Student: How does an antibody grip a surface where exposed tryptophans and other greasy side chains lie among charges of both signs? The target is an ArnR1-like winged helix-turn-helix domain-containing protein from Hadesarchaea archaeon.

Target sequence: MGITEDIQWLKSDEGSLLTIFAIIAKSGPCSLRQIKMSYSKNGDWWPVKLYVKMLEEKKIVEEREGEYSLTEYGKKILETIKATEDLTAL

Starting Fv, numbered sequentially along each chain: VH: EVQLVESGGGLVQPGGSLRLSCAASGFTLDDDAIHWVRQAPGKGLEWVASIYTEMDSTSYADSVKGRFTISADTSKNTAYLQMNSLRAEDTAVYYCARLDVDLDTSRGGTPTLSSYWGQGTLVTVSS VL: DIQMTQSPSSLSASVGDRVTITCRASQSVGSILAWYQQKPGKAPKLLIYSAGRLASGVPSRFSGSRSGTDFTLTISSLQPEDFATYYCQQFRTSRWTFGQGTKVEIK

Modelled complex:
Amino acid sequence: MGITEDIQWLKSDEGSLLTIFAIIAKSGPCSLRQIKMSYSKNGDWWPVKLYVKMLEEKKIVEEREGEYSLTEYGKKILETIKATEDLTAL
Amino acid sequence: EVQLVESGGGLVQPGGSLRLSCAASGFTLDDDAIHWVRQAPGKGLEWVASIYTEMDSTSYADSVKGRFTISADTSKNTAYLQMNSLRAEDTAVYYCARLDVDLDTSRGGTPTLSSYWGQGTLVTVSS
Amino acid sequence: DIQMTQSPSSLSASVGDRVTITCRASQSVGSILAWYQQKPGKAPKLLIYSAGRLASGVPSRFSGSRSGTDFTLTISSLQPEDFATYYCQQFRTSRWTFGQGTKVEIK
């Protein structure tokens, strides 16, 4: 249940979760379509809905009226990553 | 209730054409992708084509590219597979399919994946 | 395209046996892999998704696991209704690919 474990989990699946996290962090509140459009320039968008729901399950993102944004916990993860890593490369 | 129903299968000669339909109910067709998957007699599953109208996206297996065209009519909530220049190796049961991801609140927000398949429609390409 | 190599192509087992089916992806698909059961004359039925999550209504004797690009479907105690052909499928890309199938026959 630590931020370190969740950051390692975000890097799983070839960094796809982290990429989607970064899109939401940068562009939120944003729709699933907007996330798919941003993600597709880096690969196939087919799994985006599943990845977004996995982030929601972990309470890293939240959905309100079709738009996704970081939770307070998600913002804490973002701050930790910014202190130790470069999200702009994602 | 989500339901997919294929129609349009039948017997056709090599070089002929056939149009398959996939009528959807219980969801709006353009909410996610619709896929065609086929299965030759006694063989495994082979993906054929996908359409996702919201993303303006179509894709095709190499074995059918240039011969098959996937399309959708959102006013009829129906996807189509136009099959031209048919060959004996196209003989199969053709399924339409959809994968949906739901966040089931009764499970505390755990994502669930549902797959929906029609009953299949048989296409036989024979001299 | 991503090739899915499934093993074995067929097996025979008795009721109560533990059955293991494997699937190897030719390149990484992350956890974006599903397992299906298909009985003769029927459409495939989803069993497992995200490598190890059970689909709704699927008995707990079914489980899935992942190690890198190797995926495993396990039936912990085979039942008579488990006679079927099983397929793995990657859906990480828009160009879906399936394993060739494993026919499970009950002795």

Tutor: It has to cover the greasy parts without leaving buried charges unpartnered. Every structure and effect we discuss comes from computational prediction, not measurement. Each trial is compared with the parent, the best design so far.

Student: VH methionine 55 to aspartate: keep or toss, binding-wise?

Tutor: Toss; predicted binding worsens. In CDR-H2, Met55 lies against the target's Lys36, Met37 and Trp45. Aspartate only grazes Arg33, and the pose shifts. A short, charged side chain probably covers this patch poorly.

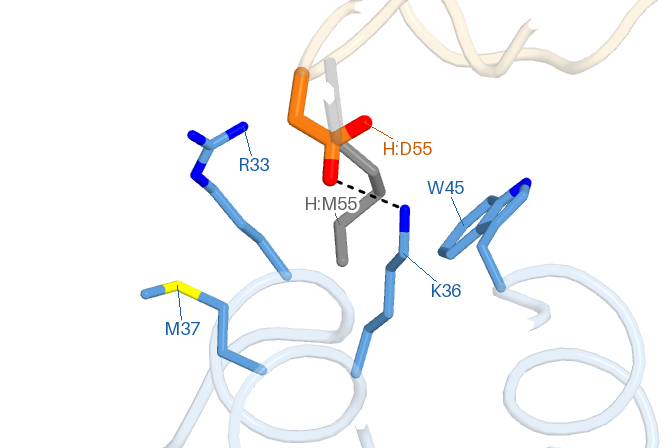
VH methionine 55 to aspartate near target Arg33, Lys36, Met37 and Trp45, with the old side chain gray, the new orange and target residues blue. In every panel, a dashed line is a polar contact in that particular model; the text counts only contacts that most of the models share.

Student: Before I order VL serine 28 to aspartate, does it hurt binding?

Tutor: Yes, predicted binding suffers. This CDR-L1 serine hydrogen-bonds to the target's Glu14. Aspartate puts a negative charge there instead, which likely repels the glutamate.

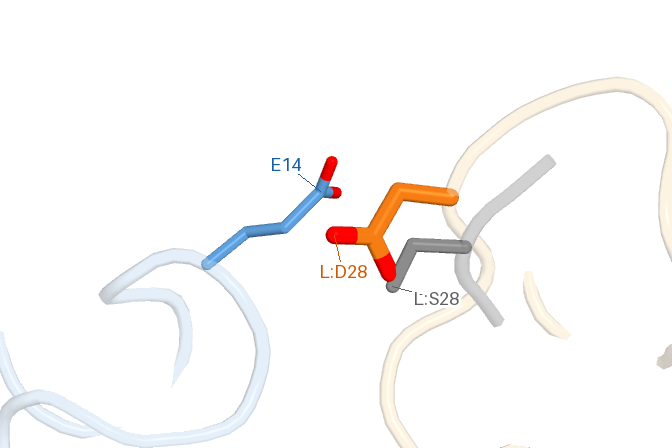
VL serine 28 to aspartate, beside target Glu14.

Student: Does the VH serine 59 to glycine variant bind more tightly than the parent?

Tutor: No, predicted binding is essentially unchanged. Neither residue makes steady contact with the target, so the parent stays.

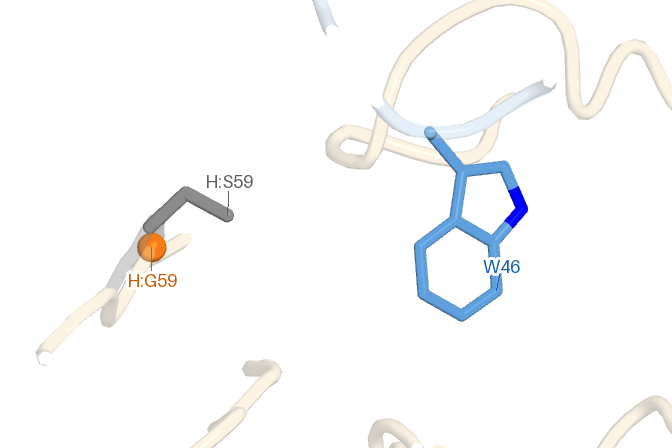
VH serine 59 to glycine, with target Trp46.

Student: Say what VH serine 57 to methionine, VH proline 111 to methionine and VL threonine 93 to proline do together.

Tutor: Nothing notable; the modelled interaction holds, and none is kept. VH Met57 touches the target's Trp45, as serine does, and VL position 93 stays peripheral. VH Met111 adds contact with target Leu50 and a backbone hydrogen bond to Glu57, but VL Phe91 loses Leu50. Gains and losses may cancel.

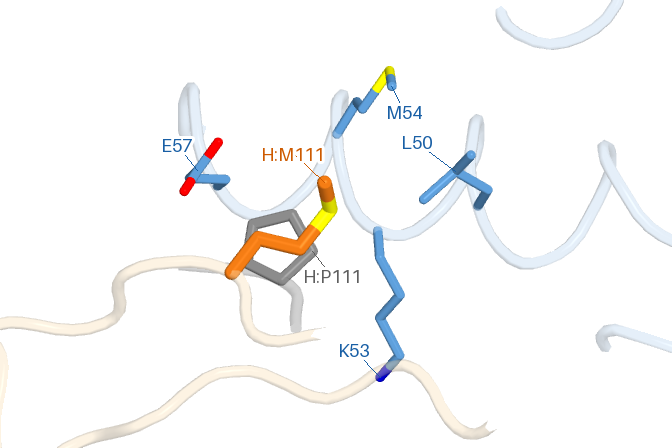
VH proline 111 to methionine, with target Leu50, Lys53, Met54 and Glu57.

Student: VL arginine 53 to asparagine: keep or toss?

Tutor: Toss; computed binding worsens. This CDR-L2 arginine forms a salt bridge with the target's Glu57. Asparagine, shorter and neutral, makes no steady contact, so the lost charge pair is the likely cause.

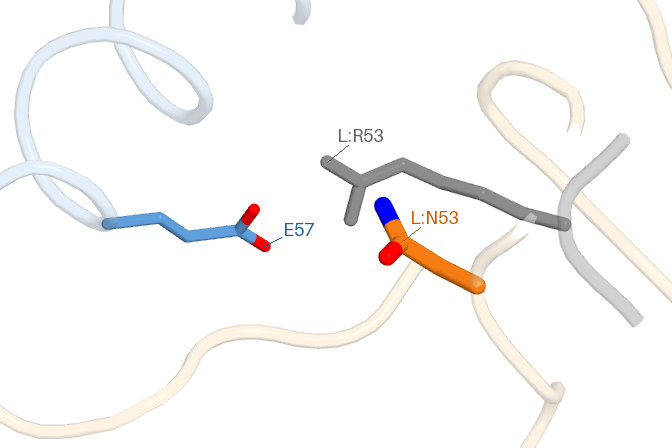
VL arginine 53 to asparagine, with target Glu57.

Student: Would VH tyrosine 52 to serine hurt binding?

Tutor: No, it is predicted to help, and it joins the parent. Tyrosine hydrogen-bonds to the target's Lys36 and leans on both that lysine and Trp45. Serine keeps only Trp45, while VH Glu54 gains a salt bridge to Lys36. Removing the ring may let the loop settle more favorably.

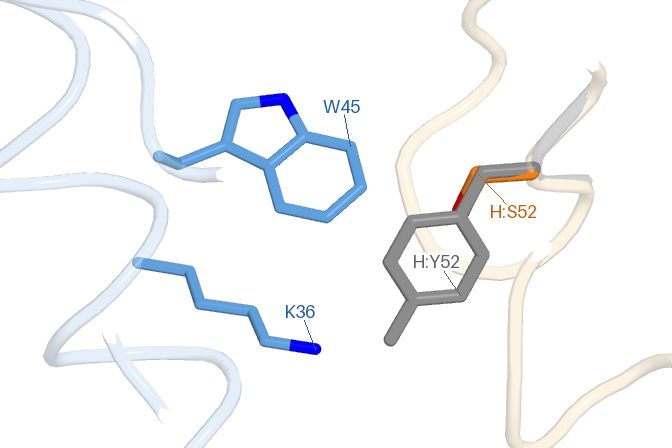
VH tyrosine 52 to serine, with target Lys36 and Trp45.

Student: Does VH proline 111 to leucine bind more tightly than this parent?

Tutor: Yes, tighter binding is predicted, and we carry it forward. In CDR-H3, proline touches the target's Lys53 and Glu57. Leucine also reaches Leu50 and Met54, and its backbone hydrogen-bonds to Glu57. Greasy coverage and a backbone NH, which proline lacks, plausibly help. Methionine makes similar contacts, but its companion changes obscure its own effect.

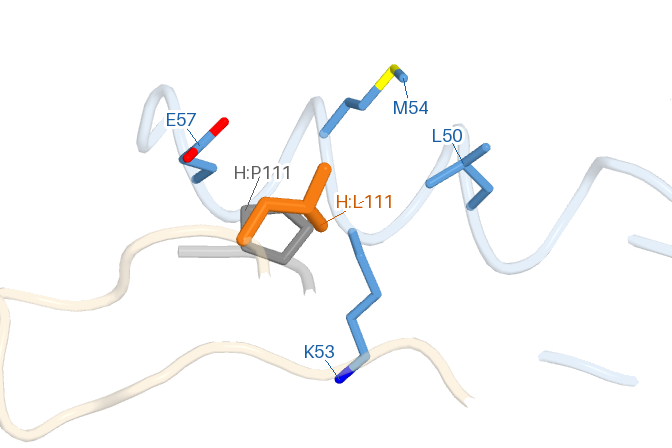
VH proline 111 to leucine, with target Leu50, Lys53, Met54 and Glu57.

Student: What do VH glutamate 54 to lysine, glycine 109 to proline and leucine 113 to glycine do to the interaction?

Tutor: They loosen it greatly in the prediction, so all are dropped. The pose shifts: VH Lys54 leaves the target's Arg33 and Lys36 for Leu32 and Lys49, VH Pro109 meets target Trp9, Met54 and Lys58, and VH Gly113 loses a faint touch on Leu50. Reversing a charge beside basic residues is suspect, but no change is isolated.

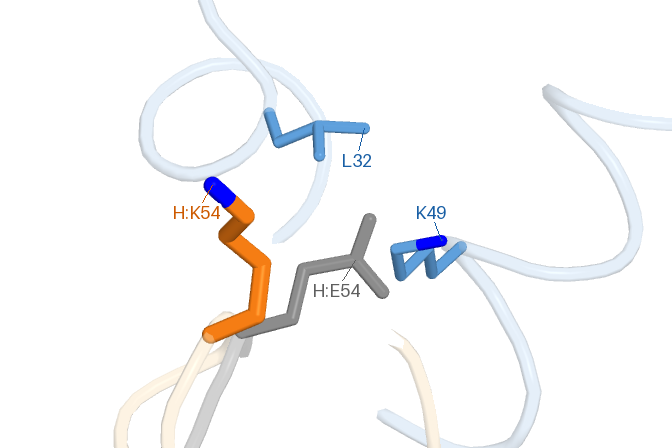
VH glutamate 54 to lysine, with target Leu32 and Lys49 and the old binder laid onto the new pose.

Student: VH histidine 35 to tyrosine, leucine 103 to tyrosine and glycine 108 to proline: keep or toss?

Tutor: Either; predicted binding is unaffected, so the parent stands. VH Tyr35 meets the target's Trp46, as histidine does. VH Tyr103 trades contact with target Lys53 and Glu57 for a hydrogen bond to Glu56, and VH Pro108 makes no steady contact.

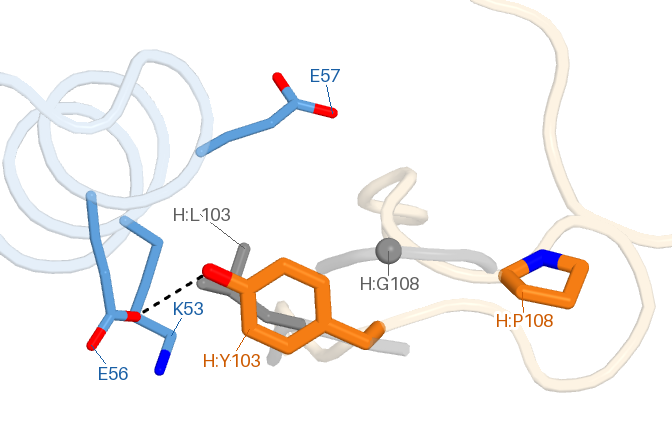
VH leucine 103 to tyrosine and glycine 108 to proline, with target Lys53, Glu56 and Glu57.

Student: Before VH leucine 103 to isoleucine goes on the order sheet, does it hurt?

Tutor: No, it is computed to be essentially neutral, and leucine stays. Both isomers rest against the target's Lys53, Glu56 and Glu57, whose carbon stems probably accept either shape.

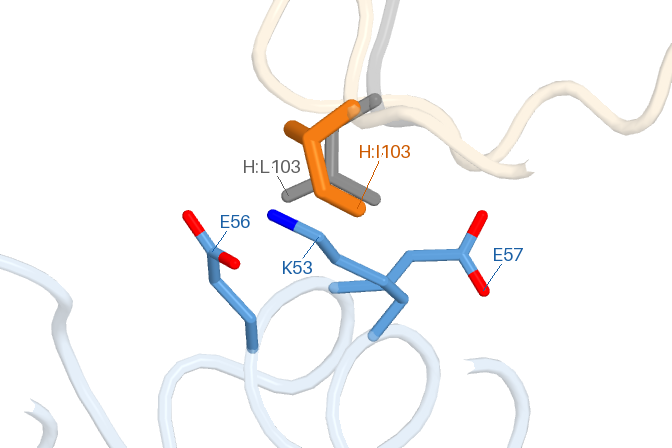
VH leucine 103 to isoleucine, with target Lys53, Glu56 and Glu57.

Student: Is binding tighter with VH glutamate 54 to proline, glycine 108 to asparagine and glycine 109 to aspartate?

Tutor: No; predicted binding is weaker, and we keep none. VH Pro54 retains the backbone hydrogen bond to the target's Arg33 but loses the packing there and the Lys36 salt bridge. VH Asn108 finds no steady partner, while VH Asp109 pairs with target Lys59. That pair apparently fails to compensate, though blame cannot be assigned.

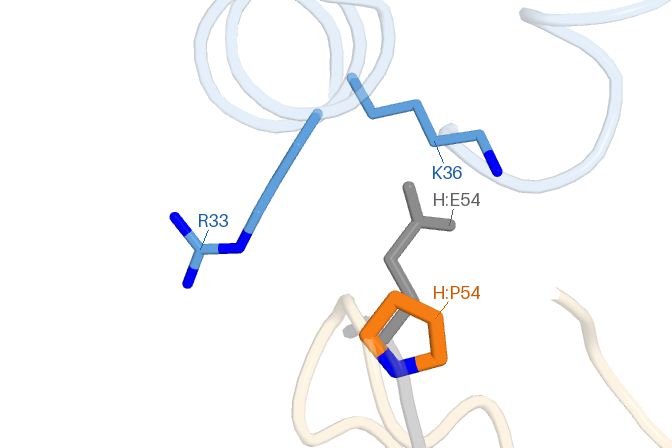
VH glutamate 54 to proline, with target Arg33 and Lys36.

Student: Say what VH glutamate 54 to histidine does.

Tutor: Nothing notable; the predicted interaction holds, and glutamate stays. Histidine keeps the contacts with the target's Arg33 and replaces the Lys36 salt bridge with a hydrogen bond and packing. A negative charge seems dispensable here.

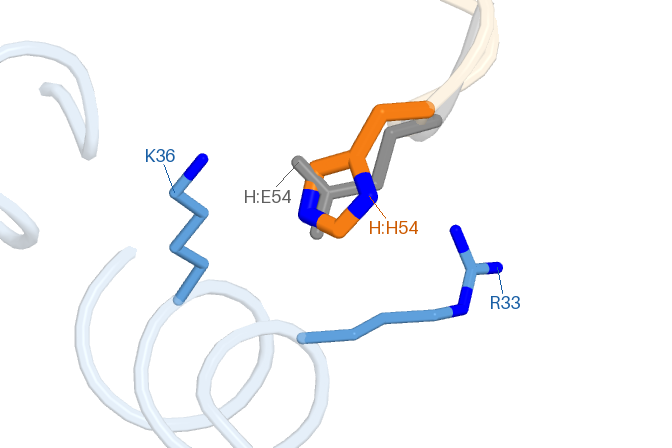
VH glutamate 54 to histidine, with target Arg33 and Lys36.

Student: VH leucine 103 to tyrosine, VL glycine 30 to serine and VL arginine 53 to lysine: keep or toss?

Tutor: Toss; modelled binding worsens. VH Tyr103 only skims the target's Lys53 and Glu56, VL Ser30 settles against Asp13, and VL Lys53 loses the salt bridge to Glu57. That loss echoes the asparagine trial, hinting that arginine's reach matters, although the other changes may contribute.

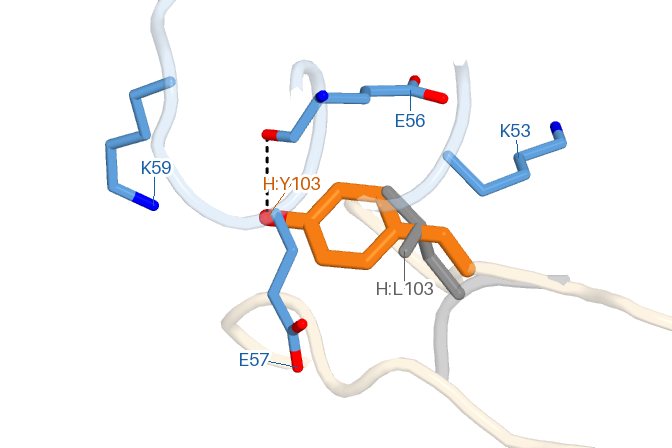
VH leucine 103 to tyrosine, with target Lys53, Glu56, Glu57 and Lys59.

Student: Do VH methionine 55 to phenylalanine, VH leucine 103 to isoleucine and VL phenylalanine 91 to tyrosine hurt binding?

Tutor: No, they are predicted to help, and all enter the parent. VH Phe55 gives up the target's Met37, keeps Lys36 and Trp45, and adds a backbone hydrogen bond to Lys36, while VH Glu54 loses its salt bridge. VL Tyr91 keeps target Leu50 and gains a backbone hydrogen bond with Trp46. VH Ile103 matches leucine's contacts and is neutral alone in the earlier trial, so the aromatic changes are likelier contributors, but we cannot separate them.

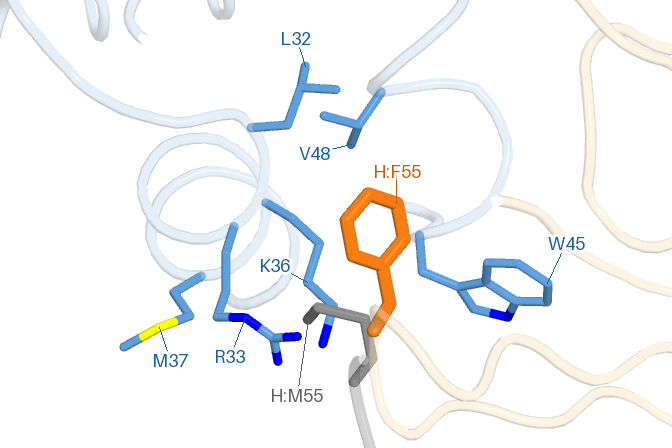
VH methionine 55 to phenylalanine, with target Leu32, Arg33, Lys36, Met37, Trp45 and Val48.

Student: On this parent, does VH glutamate 54 to histidine bind more tightly?

Tutor: Yes, predicted binding is tighter, and we keep it. Glutamate now offers only a backbone hydrogen bond to the target's Arg33; histidine adds another hydrogen bond and packing there. With no salt bridge left to sacrifice, the once neutral change may become a net gain.

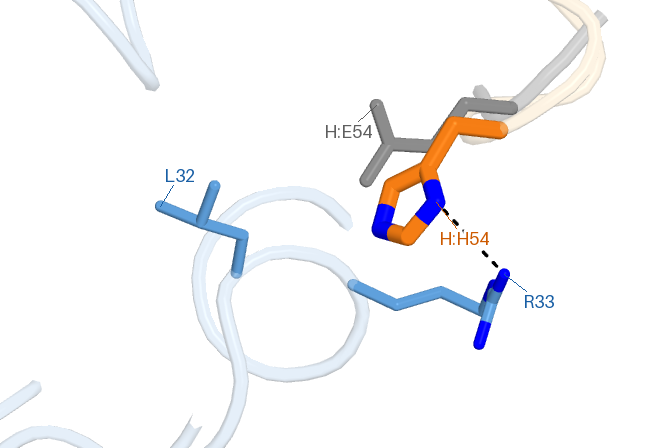
VH glutamate 54 to histidine, with target Leu32 and Arg33.

Student: Which design is best overall?

Tutor: That one, predicted to bind far better than the start. It carries VH Ser52, His54, Phe55, Ile103 and Leu111, plus VL Tyr91.

Final sequence: VH: EVQLVESGGGLVQPGGSLRLSCAASGFTLDDDAIHWVRQAPGKGLEWVASISTHFDSTSYADSVKGRFTISADTSKNTAYLQMNSLRAEDTAVYYCARLDVDIDTSRGGTLTLSSYWGQGTLVTVSS VL: DIQMTQSPSSLSASVGDRVTITCRASQSVGSILAWYQQKPGKAPKLLIYSAGRLASGVPSRFSGSRSGTDFTLTISSLQPEDFATYYCQQYRTSRWTFGQGTKVEIK

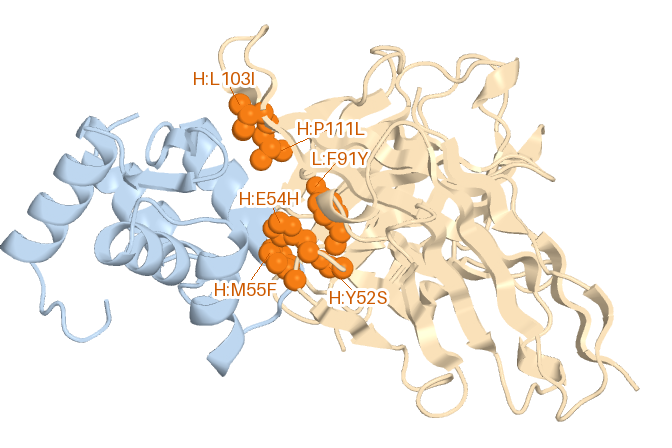
The whole final complex, target pale blue and binder pale orange, with side chains that differ from the start as orange spheres.

Student: So what does this target want?

Tutor: The predictions favor enclosing its Trp45 and Trp46, using a small serine at VH 52, a large nonpolar residue at VH 55, and VH His35 and VL Trp96 against Trp46. Alongside VH Phe55, they prefer histidine at VH 54, facing target Arg33. Along the target helix from Leu50 to Glu57, they favor aliphatic side chains at VH 103 and 111, with VL Arg53 pairing with Glu57 and a ring at VL 91 covering Leu50.

They argue against aspartate at VH 55, or at VL 28 near the target's acidic loop, and against replacing VL Arg53. Lysine and proline at VH 54 also look risky, though each appears only alongside other changes.